# Mutating a minibinder against a cotton UVR domain-containing protein

Target, a UVR domain-containing protein from Gossypium (possibly a single domain of it): MFGSGRDHGIFEIKKNEWKDNLLSLSDLLDNRKERILNTIRNSEELRGGAIERLEKARARLRKVEIEADQF

Starting minibinder, 78 residues: SSSRERRRAERDLRDTERQIESIEGFLTKLRRVRRALREAGQDSEEVEEIIEEAEEMLSEAKRHESNLEEALEILDEE

Predicted structure:
Amino acid sequence: MFGSGRDHGIFEIKKNEWKDNLLSLSDLLDNRKERILNTIRNSEELRGGAIERLEKARARLRKVEIEADQF
Amino acid sequence: SSSRERRRAERDLRDTERQIESIEGFLTKLRRVRRALREAGQDSEEVEEIIEEAEEMLSEAKRHESNLEEALEILDEE
Repeated sequence: MFGSGRDHGIFEIKKNEWKDNLLSLSDLLDNRKERILNTIRNSEELRGGAIERLEKARARLRKVEIEADQF
Repeated sequence: SSSRERRRAERDLRDTERQIESIEGFLTKLRRVRRALREAGQDSEEVEEIIEEAEEMLSEAKRHESNLEEALEILDEE
């Protein structure tokens, strides 16, 4: 129940939902481990994309240098 | 399993640090090219755009480095 007319209703509902979400410490530890694994799992893809992006930027600069030398 | 994830994260961190160095070196070259063009009286919107993109790449790489460092701290708590 949500309402501005109840002093303890909003805080108690949010507090109970937060407390229910924390009733399983095992679930919290699993979520932390999954975030760690996702960071590591995503690292290779992010680095590969960054390598490709950098190589494209280097090619753009080489083109600028070539065009500048033509004049 | 934790030991394997830690070793992978350590390798990825070293690779990310090398990538940061590569981007920093590229930015140094970009700024030198920009300076030379400005001294020759040449305006180069393309060089400015490349600098902005390289700065974005650097910011993203440093954020990933920080995330990997945090992951290693969490894994080391185990």

The site is a helical stretch of the target. It offers nonpolar side chains, including Ile36, Ile40, Leu54, Leu61 and Val64, among positively charged Arg32, Arg47, Arg53, Arg58 and Arg60. The binder lays two helices along it.

All structures and binding changes here are computed predictions, not measurements. Each variant is built on and compared with the working design, the best design up to that point. Mutations always refer to the binder.

## p.Ser22Trp

Problem: Evaluate p.Ser22Trp: better binder, worse binder, or equivalent?

Solution: A far worse binder, as predicted. In helix 1, the binder's Ser22 only grazes target Leu54 and Arg58. With tryptophan there, the binder cannot be placed reliably on the target. The large ring probably lacks room, so serine stays.

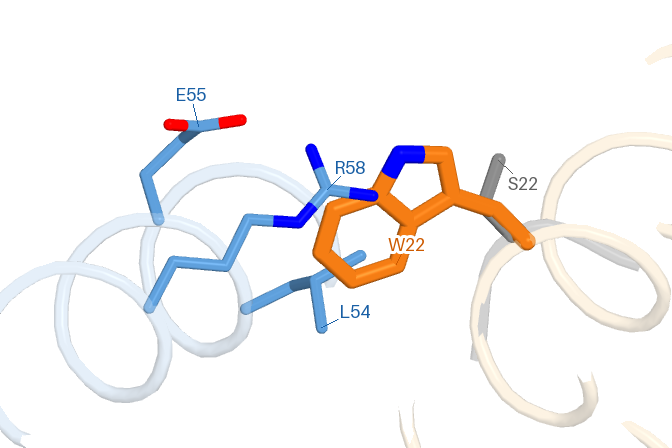
The p.Ser22Trp variant overlaid on the earlier design's pose, with the old side chain gray, the new one orange, and target Leu54, Glu55 and Arg58 blue. The close-ups each come from a single predicted structure, whose polar contacts are dashed; a bond that most other predictions lack is treated as absent in the text.

## p.Leu68Trp

Problem: Is the p.Leu68Trp version a better binder than the working design?

Solution: No, it is predicted to be far poorer. Leu68, in binder helix 2, brushes target Thr39 and Ser43. Tryptophan presses against target Ile40 and Ser43, while the binder's Glu5, Arg8 and Ala9 lose their packing on target Leu37 and Ile40. Arg8 gains a salt bridge to target Glu44, but the ring appears to crowd out the start of helix 1. Leucine stays.

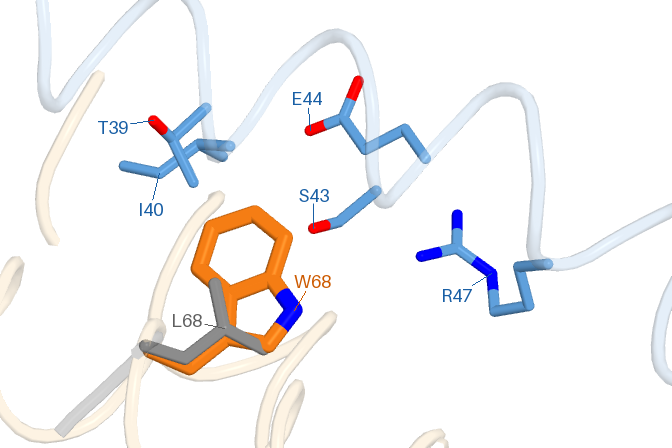
p.Leu68Trp beside target Thr39, Ile40, Ser43, Glu44 and Arg47.

## p.His64Asn

Problem: Does p.His64Asn hurt binding?

Solution: No, it helps predicted binding. His64, in binder helix 2, hydrogen-bonds to target Ser43 and rests against both Ser43 and Leu46. Asparagine keeps the Ser43 contacts and gives up Leu46. The binder's Asp12 gains its own hydrogen bond to Ser43, and its Arg8 pairs with target Glu44, though it also nears the like-charged target Arg41. A compact polar side chain may let this region settle more comfortably. Asn64 joins the working design.

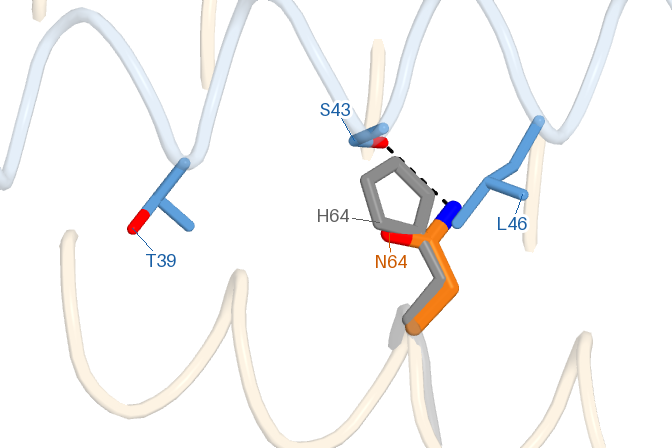
p.His64Asn with target Thr39, Ser43 and Leu46.

## p.Ile74Asp

Problem: Is p.Ile74Asp better, worse, or equivalent?

Solution: Equivalent in predicted binding. Near the end of binder helix 2, Ile74 leans on target Ile36. Aspartate keeps that contact and adds a backbone hydrogen bond with target Arg32. The polar gain may offset the loss of nonpolar surface. The mutation is not carried forward.

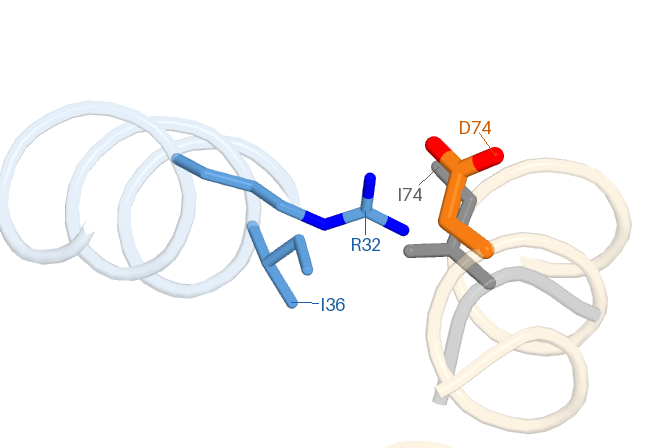
p.Ile74Asp next to target Arg32 and Ile36.

## p.Ile23Ala

Problem: Does p.Ile23Ala make a better binder than the working design?

Solution: No, its computed binding is far poorer. Ile23, in binder helix 1, sits against target Leu54, whereas alanine makes no lasting contact with the target. A lone methyl group is probably too short to cover the leucine, leaving a gap in the middle of the interface. Isoleucine stays.

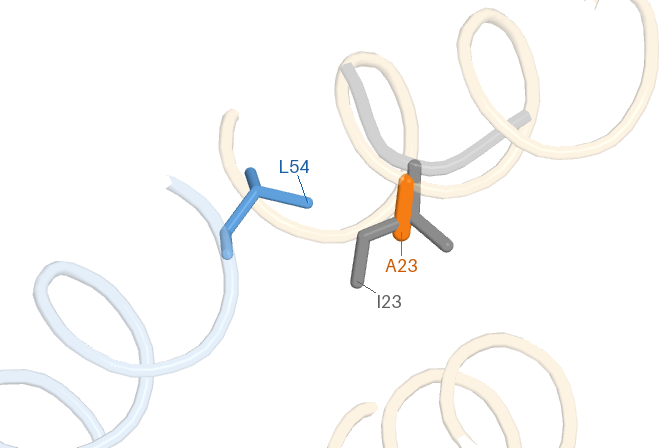
p.Ile23Ala opposite target Leu54.

## p.Glu5Gln

Problem: Does p.Glu5Gln weaken binding?

Solution: No, predicted binding is essentially unchanged. At the start of binder helix 1, glutamate and glutamine both lie against target Leu37. They are similar in shape, which suggests that this contact does not need the charge. The working design keeps Glu5.

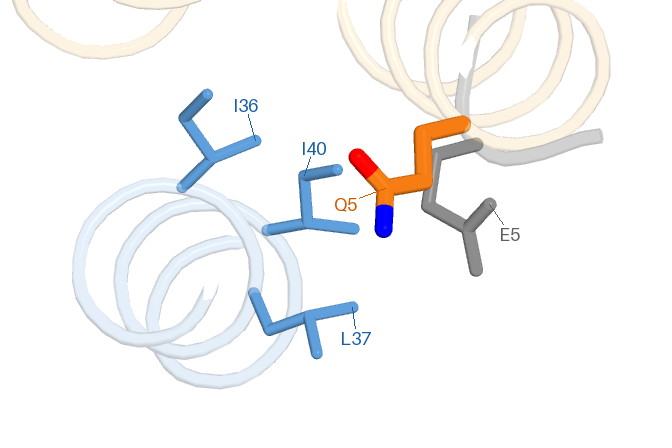
p.Glu5Gln near target Ile36, Leu37 and Ile40.

## p.Ser22Asp

Problem: Evaluate p.Ser22Asp: better, worse, or equivalent?

Solution: Equivalent, by prediction. In the current working design, Ser22 of helix 1 hydrogen-bonds to target Arg58. Aspartate only skims target Leu54 and Arg58, forming no salt bridge here despite its charge. It seems small enough to fit where tryptophan does not, but this variant is not adopted.

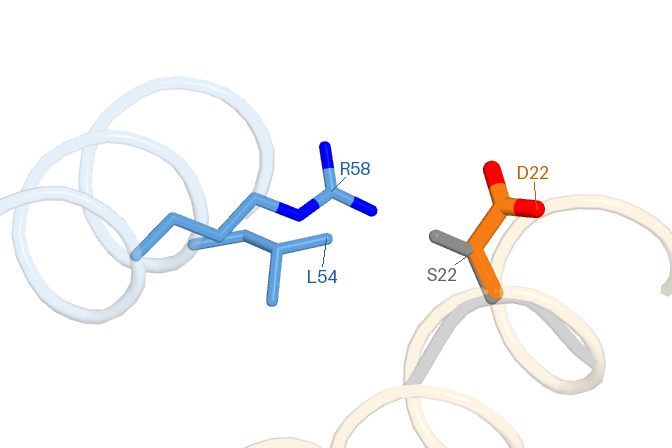
p.Ser22Asp with target Leu54 and Arg58.

## p.Thr16Asn + p.Leu30Lys + p.Met57Ile

Problem: Is p.Thr16Asn + p.Leu30Lys + p.Met57Ile a better binder than the working design?

Solution: No, it is expected to be far poorer. In binder helix 1, Thr16 lightly touches target Ser43 and Arg47, and Leu30 meets target Leu61. Met57, in helix 2, covers target Arg53 and Leu54. The variant has no dependable bound arrangement from which to read new contacts. Putting a charged lysine against nonpolar Leu61 is a plausible cause, but the three effects cannot be separated. The variant is dropped.

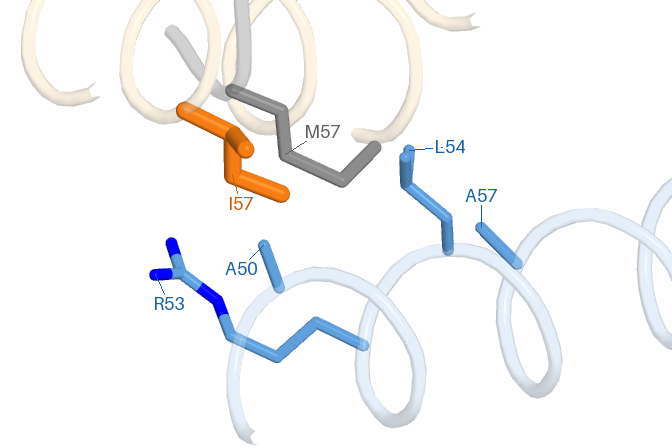
p.Met57Ile among target Ala50, Arg53, Leu54 and Ala57.

## p.Asp12Leu

Problem: Does p.Asp12Leu hurt binding?

Solution: No, modelled binding stays about the same. Asp12, in binder helix 1, hydrogen-bonds to target Ser43 and pairs with target Arg47, but lies near the target's negative Glu44. Leucine instead packs against target Ile40, Ser43 and Glu44. Elsewhere, the binder's Asp15 loses its salt bridge to Arg47, and Ser22 its hydrogen bond to target Arg58. New packing and less repulsion may balance the lost polar contacts. Asp12 stays.

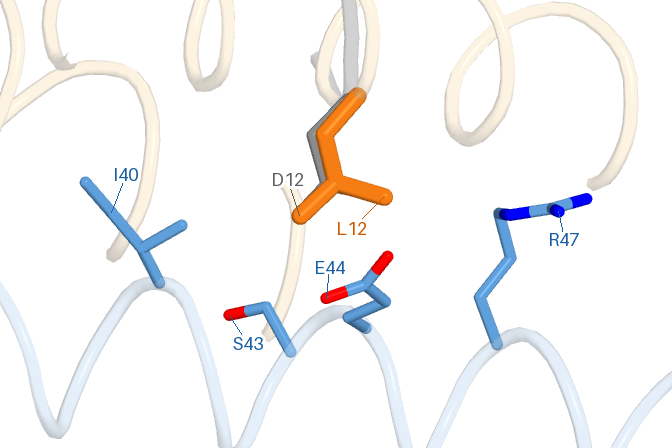
p.Asp12Leu beside target Ile40, Ser43, Glu44 and Arg47.

## p.Leu30Phe + p.Leu37Met + p.Val47Phe

Problem: Is p.Leu30Phe + p.Leu37Met + p.Val47Phe better, worse, or equivalent?

Solution: Far worse in predicted binding. The binder's Phe30 (helix 1) and Phe47 (helix 2) retain their predecessors' partners, target Leu61 and Val64 respectively. Met37 (helix 1) turns a glancing touch on target Val64 and Ala68 into packing, and new contacts appear at target Arg32 and Phe71. However, binder Ile23 comes off target Leu54, and binder Glu46 off Val64. The two rings may prop the interface open, though no single mutation can be blamed. None is kept.

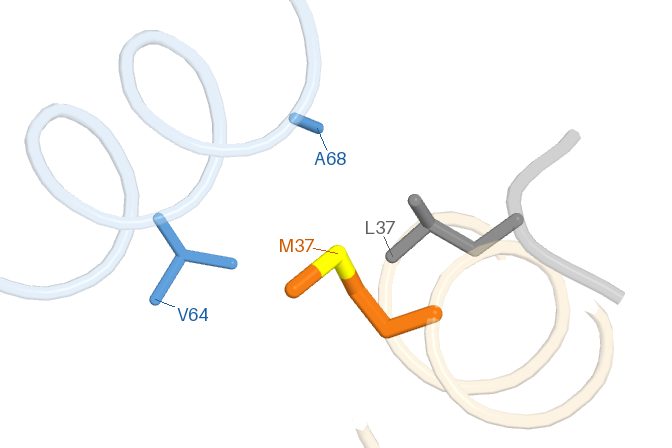
The binder's p.Leu37Met with target Val64 and Ala68.

## p.Ser22Asp + p.Met57Ile + p.Glu78Met

Problem: Does p.Ser22Asp + p.Met57Ile + p.Glu78Met improve on the working design?

Solution: Yes, it is predicted to be the better binder. In helix 1, Asp22 replaces serine's hydrogen bond to target Arg58 with a salt bridge. In helix 2, Ile57 keeps methionine's contacts with target Arg53 and Leu54 and adds target Ala50. At the binder's tail, Met78 brushes target Ile36, where glutamate has no consistent partner. Binder Ile50 also gains target Ala57, while binder Phe26 loses Leu54.

Charge pairing and snugger central packing may act together. Asp22 alone makes no clear difference, and the credit cannot be assigned to one mutation. All three join Asn64 in the working design.

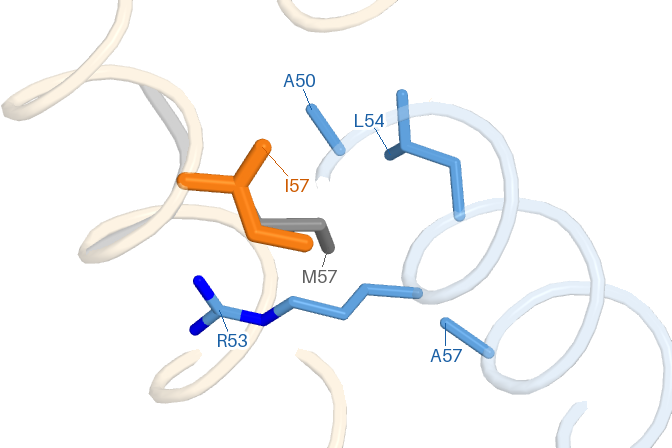
p.Met57Ile facing target Ala50, Arg53, Leu54 and Ala57.

## p.Asp15Gln

Problem: Does p.Asp15Gln harm binding?

Solution: No, computed binding is essentially unchanged. Asp15, in binder helix 1, lies against target Arg47 and forms a salt bridge with it. Glutamine keeps the packing and substitutes a hydrogen bond, so a neutral polar partner appears sufficient. The working design retains Asp15.

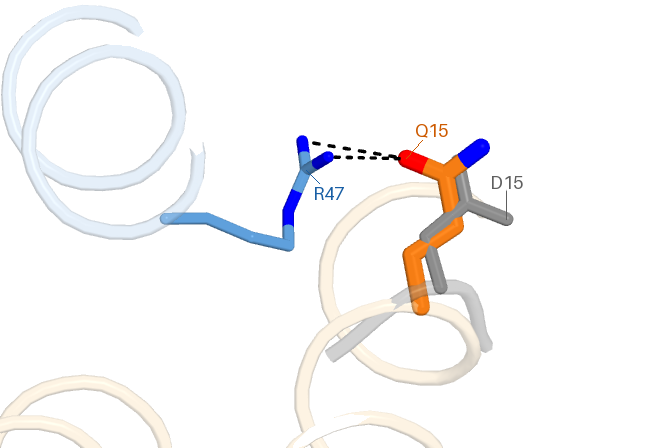
p.Asp15Gln next to target Arg47.

## p.Lys29Arg

Problem: Evaluate p.Lys29Arg: better binder, worse binder, or equivalent?

Solution: Predicted to be equivalent. From binder helix 1, both side chains run along target Leu61 and form a salt bridge with target Glu65. Each has a nonpolar stem and a positive tip, which probably makes them interchangeable here. Lys29 stays.

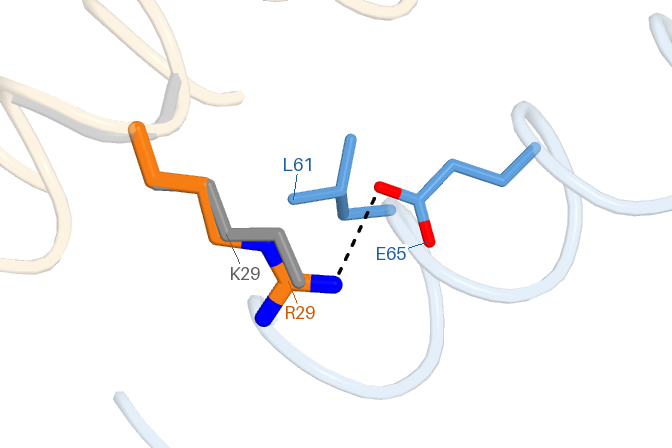
p.Lys29Arg with target Leu61 and Glu65.

## p.Ala61Val

Problem: Is the p.Ala61Val version a better binder than the working design?

Solution: No, the prediction puts them on par. Ala61, in binder helix 2, has no persistent target contact, and valine only just reaches target Leu46 and Ala50. The added surface seems too small to matter, and alanine stays.

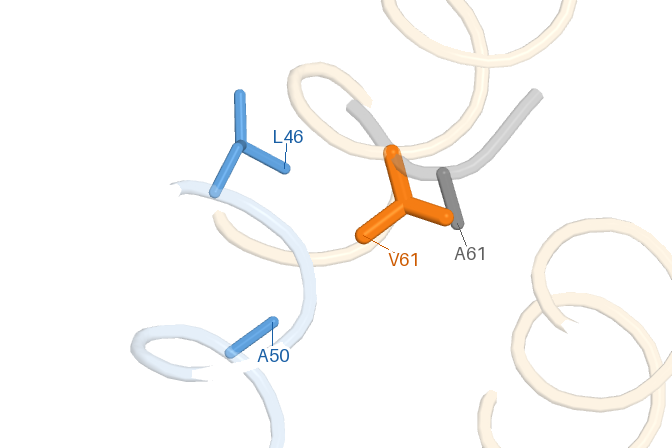
p.Ala61Val near target Leu46 and Ala50.

## p.Gln19Arg + p.Asn64Val + p.Glu77Lys

Problem: Does p.Gln19Arg + p.Asn64Val + p.Glu77Lys hurt binding?

Solution: Yes, it hurts predicted binding badly. Gln19 (binder helix 1) and Asn64 (helix 2) rest on target Arg47 and Ser43 respectively, each hydrogen-bonding to its partner's backbone. Glu77 (helix 2) forms a salt bridge with target Arg32. No trustworthy complex emerges for the variant. It puts positive charges at two positions facing arginines, and valine's side chain cannot hydrogen-bond, so any of the three could contribute. All are discarded.

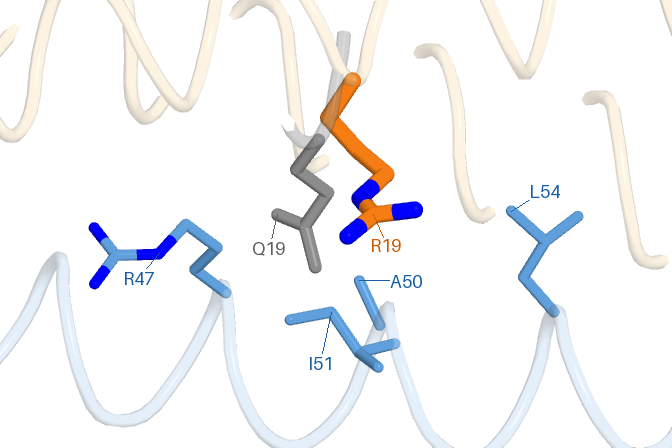
p.Gln19Arg beside target Arg47, Ala50, Ile51 and Leu54.

## p.Asp12Glu + p.Leu30Trp + p.Glu53Phe

Problem: Is p.Asp12Glu + p.Leu30Trp + p.Glu53Phe better, worse, or equivalent?

Solution: Far worse in modelled binding. In binder helix 1, Asp12 currently contacts target Glu44, and the longer glutamate adds a hydrogen bond to target Ser43 and a salt bridge to target Arg47. Trp30 keeps leucine's contact with target Leu61 and extends to target Glu65, but the binder's Lys29 and Val33 lose Leu61. In helix 2, Phe53 trades a salt bridge with target Arg53 for packing, and binder Glu56 loses its bridge to that arginine too. Crowding and lost charge pairs may outweigh the gains, though the effects are not isolated. The working design is unchanged.

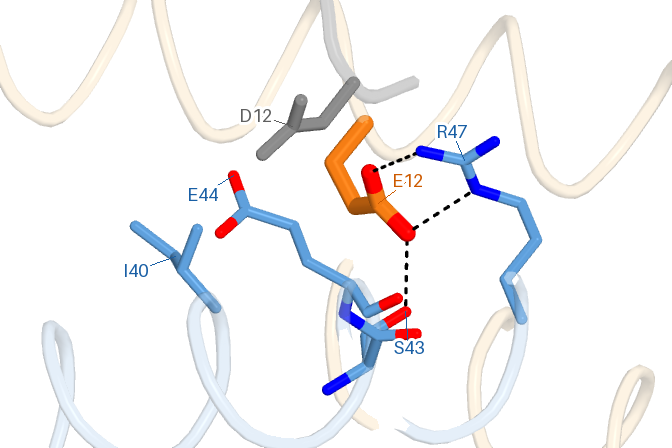
p.Asp12Glu with target Ile40, Ser43, Glu44 and Arg47.

## The final design

The best design overall carries p.Ser22Asp + p.Met57Ile + p.His64Asn + p.Glu78Met. It is predicted to bind far better than the start, and its interface is modelled with confidence.

Final sequence: SSSRERRRAERDLRDTERQIEDIEGFLTKLRRVRRALREAGQDSEEVEEIIEEAEEILSEAKRNESNLEEALEILDEM

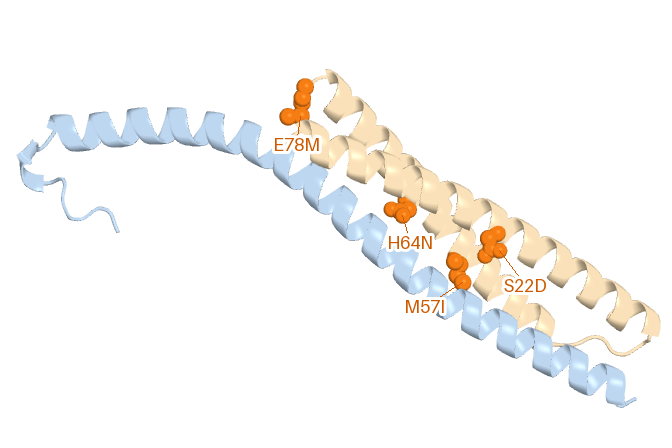
The final complex, with the target pale blue, the binder pale orange, and side chains that differ from the start as orange spheres.

## What this target wants from a binder

The predictions favor a closely fitted nonpolar center. Binder Ile23 and Ile57 cover target Leu54, while binder Phe26, Leu30, Val33 and Ile50 surround target Leu61. The evidence is clearest for Ile23, which appears to need its reach.

Around that center, they favor acidic or polar partners for the target's arginines. Binder Asp15 and Gln19 meet Arg47, Asp22 meets Arg58, and Glu77 meets Arg32. Binder glutamates 46 and 49 face Arg60, and glutamates 53, 56 and 60 face Arg53. Opposite target Ser43, a compact asparagine is preferred to histidine at position 64. Binder positions 5, 12, 15, 29, 61 and 74 each tolerate the single mutation tried, without clear gain.

The predictions argue against tryptophan at binder positions 22 and 68 and alanine at 23. Less directly, since the evidence comes from combined mutations, they discourage charge or aromatic bulk at 30 and positive side chains facing the target's arginines. Extra contacts seem a poor trade when they displace packing that is already there.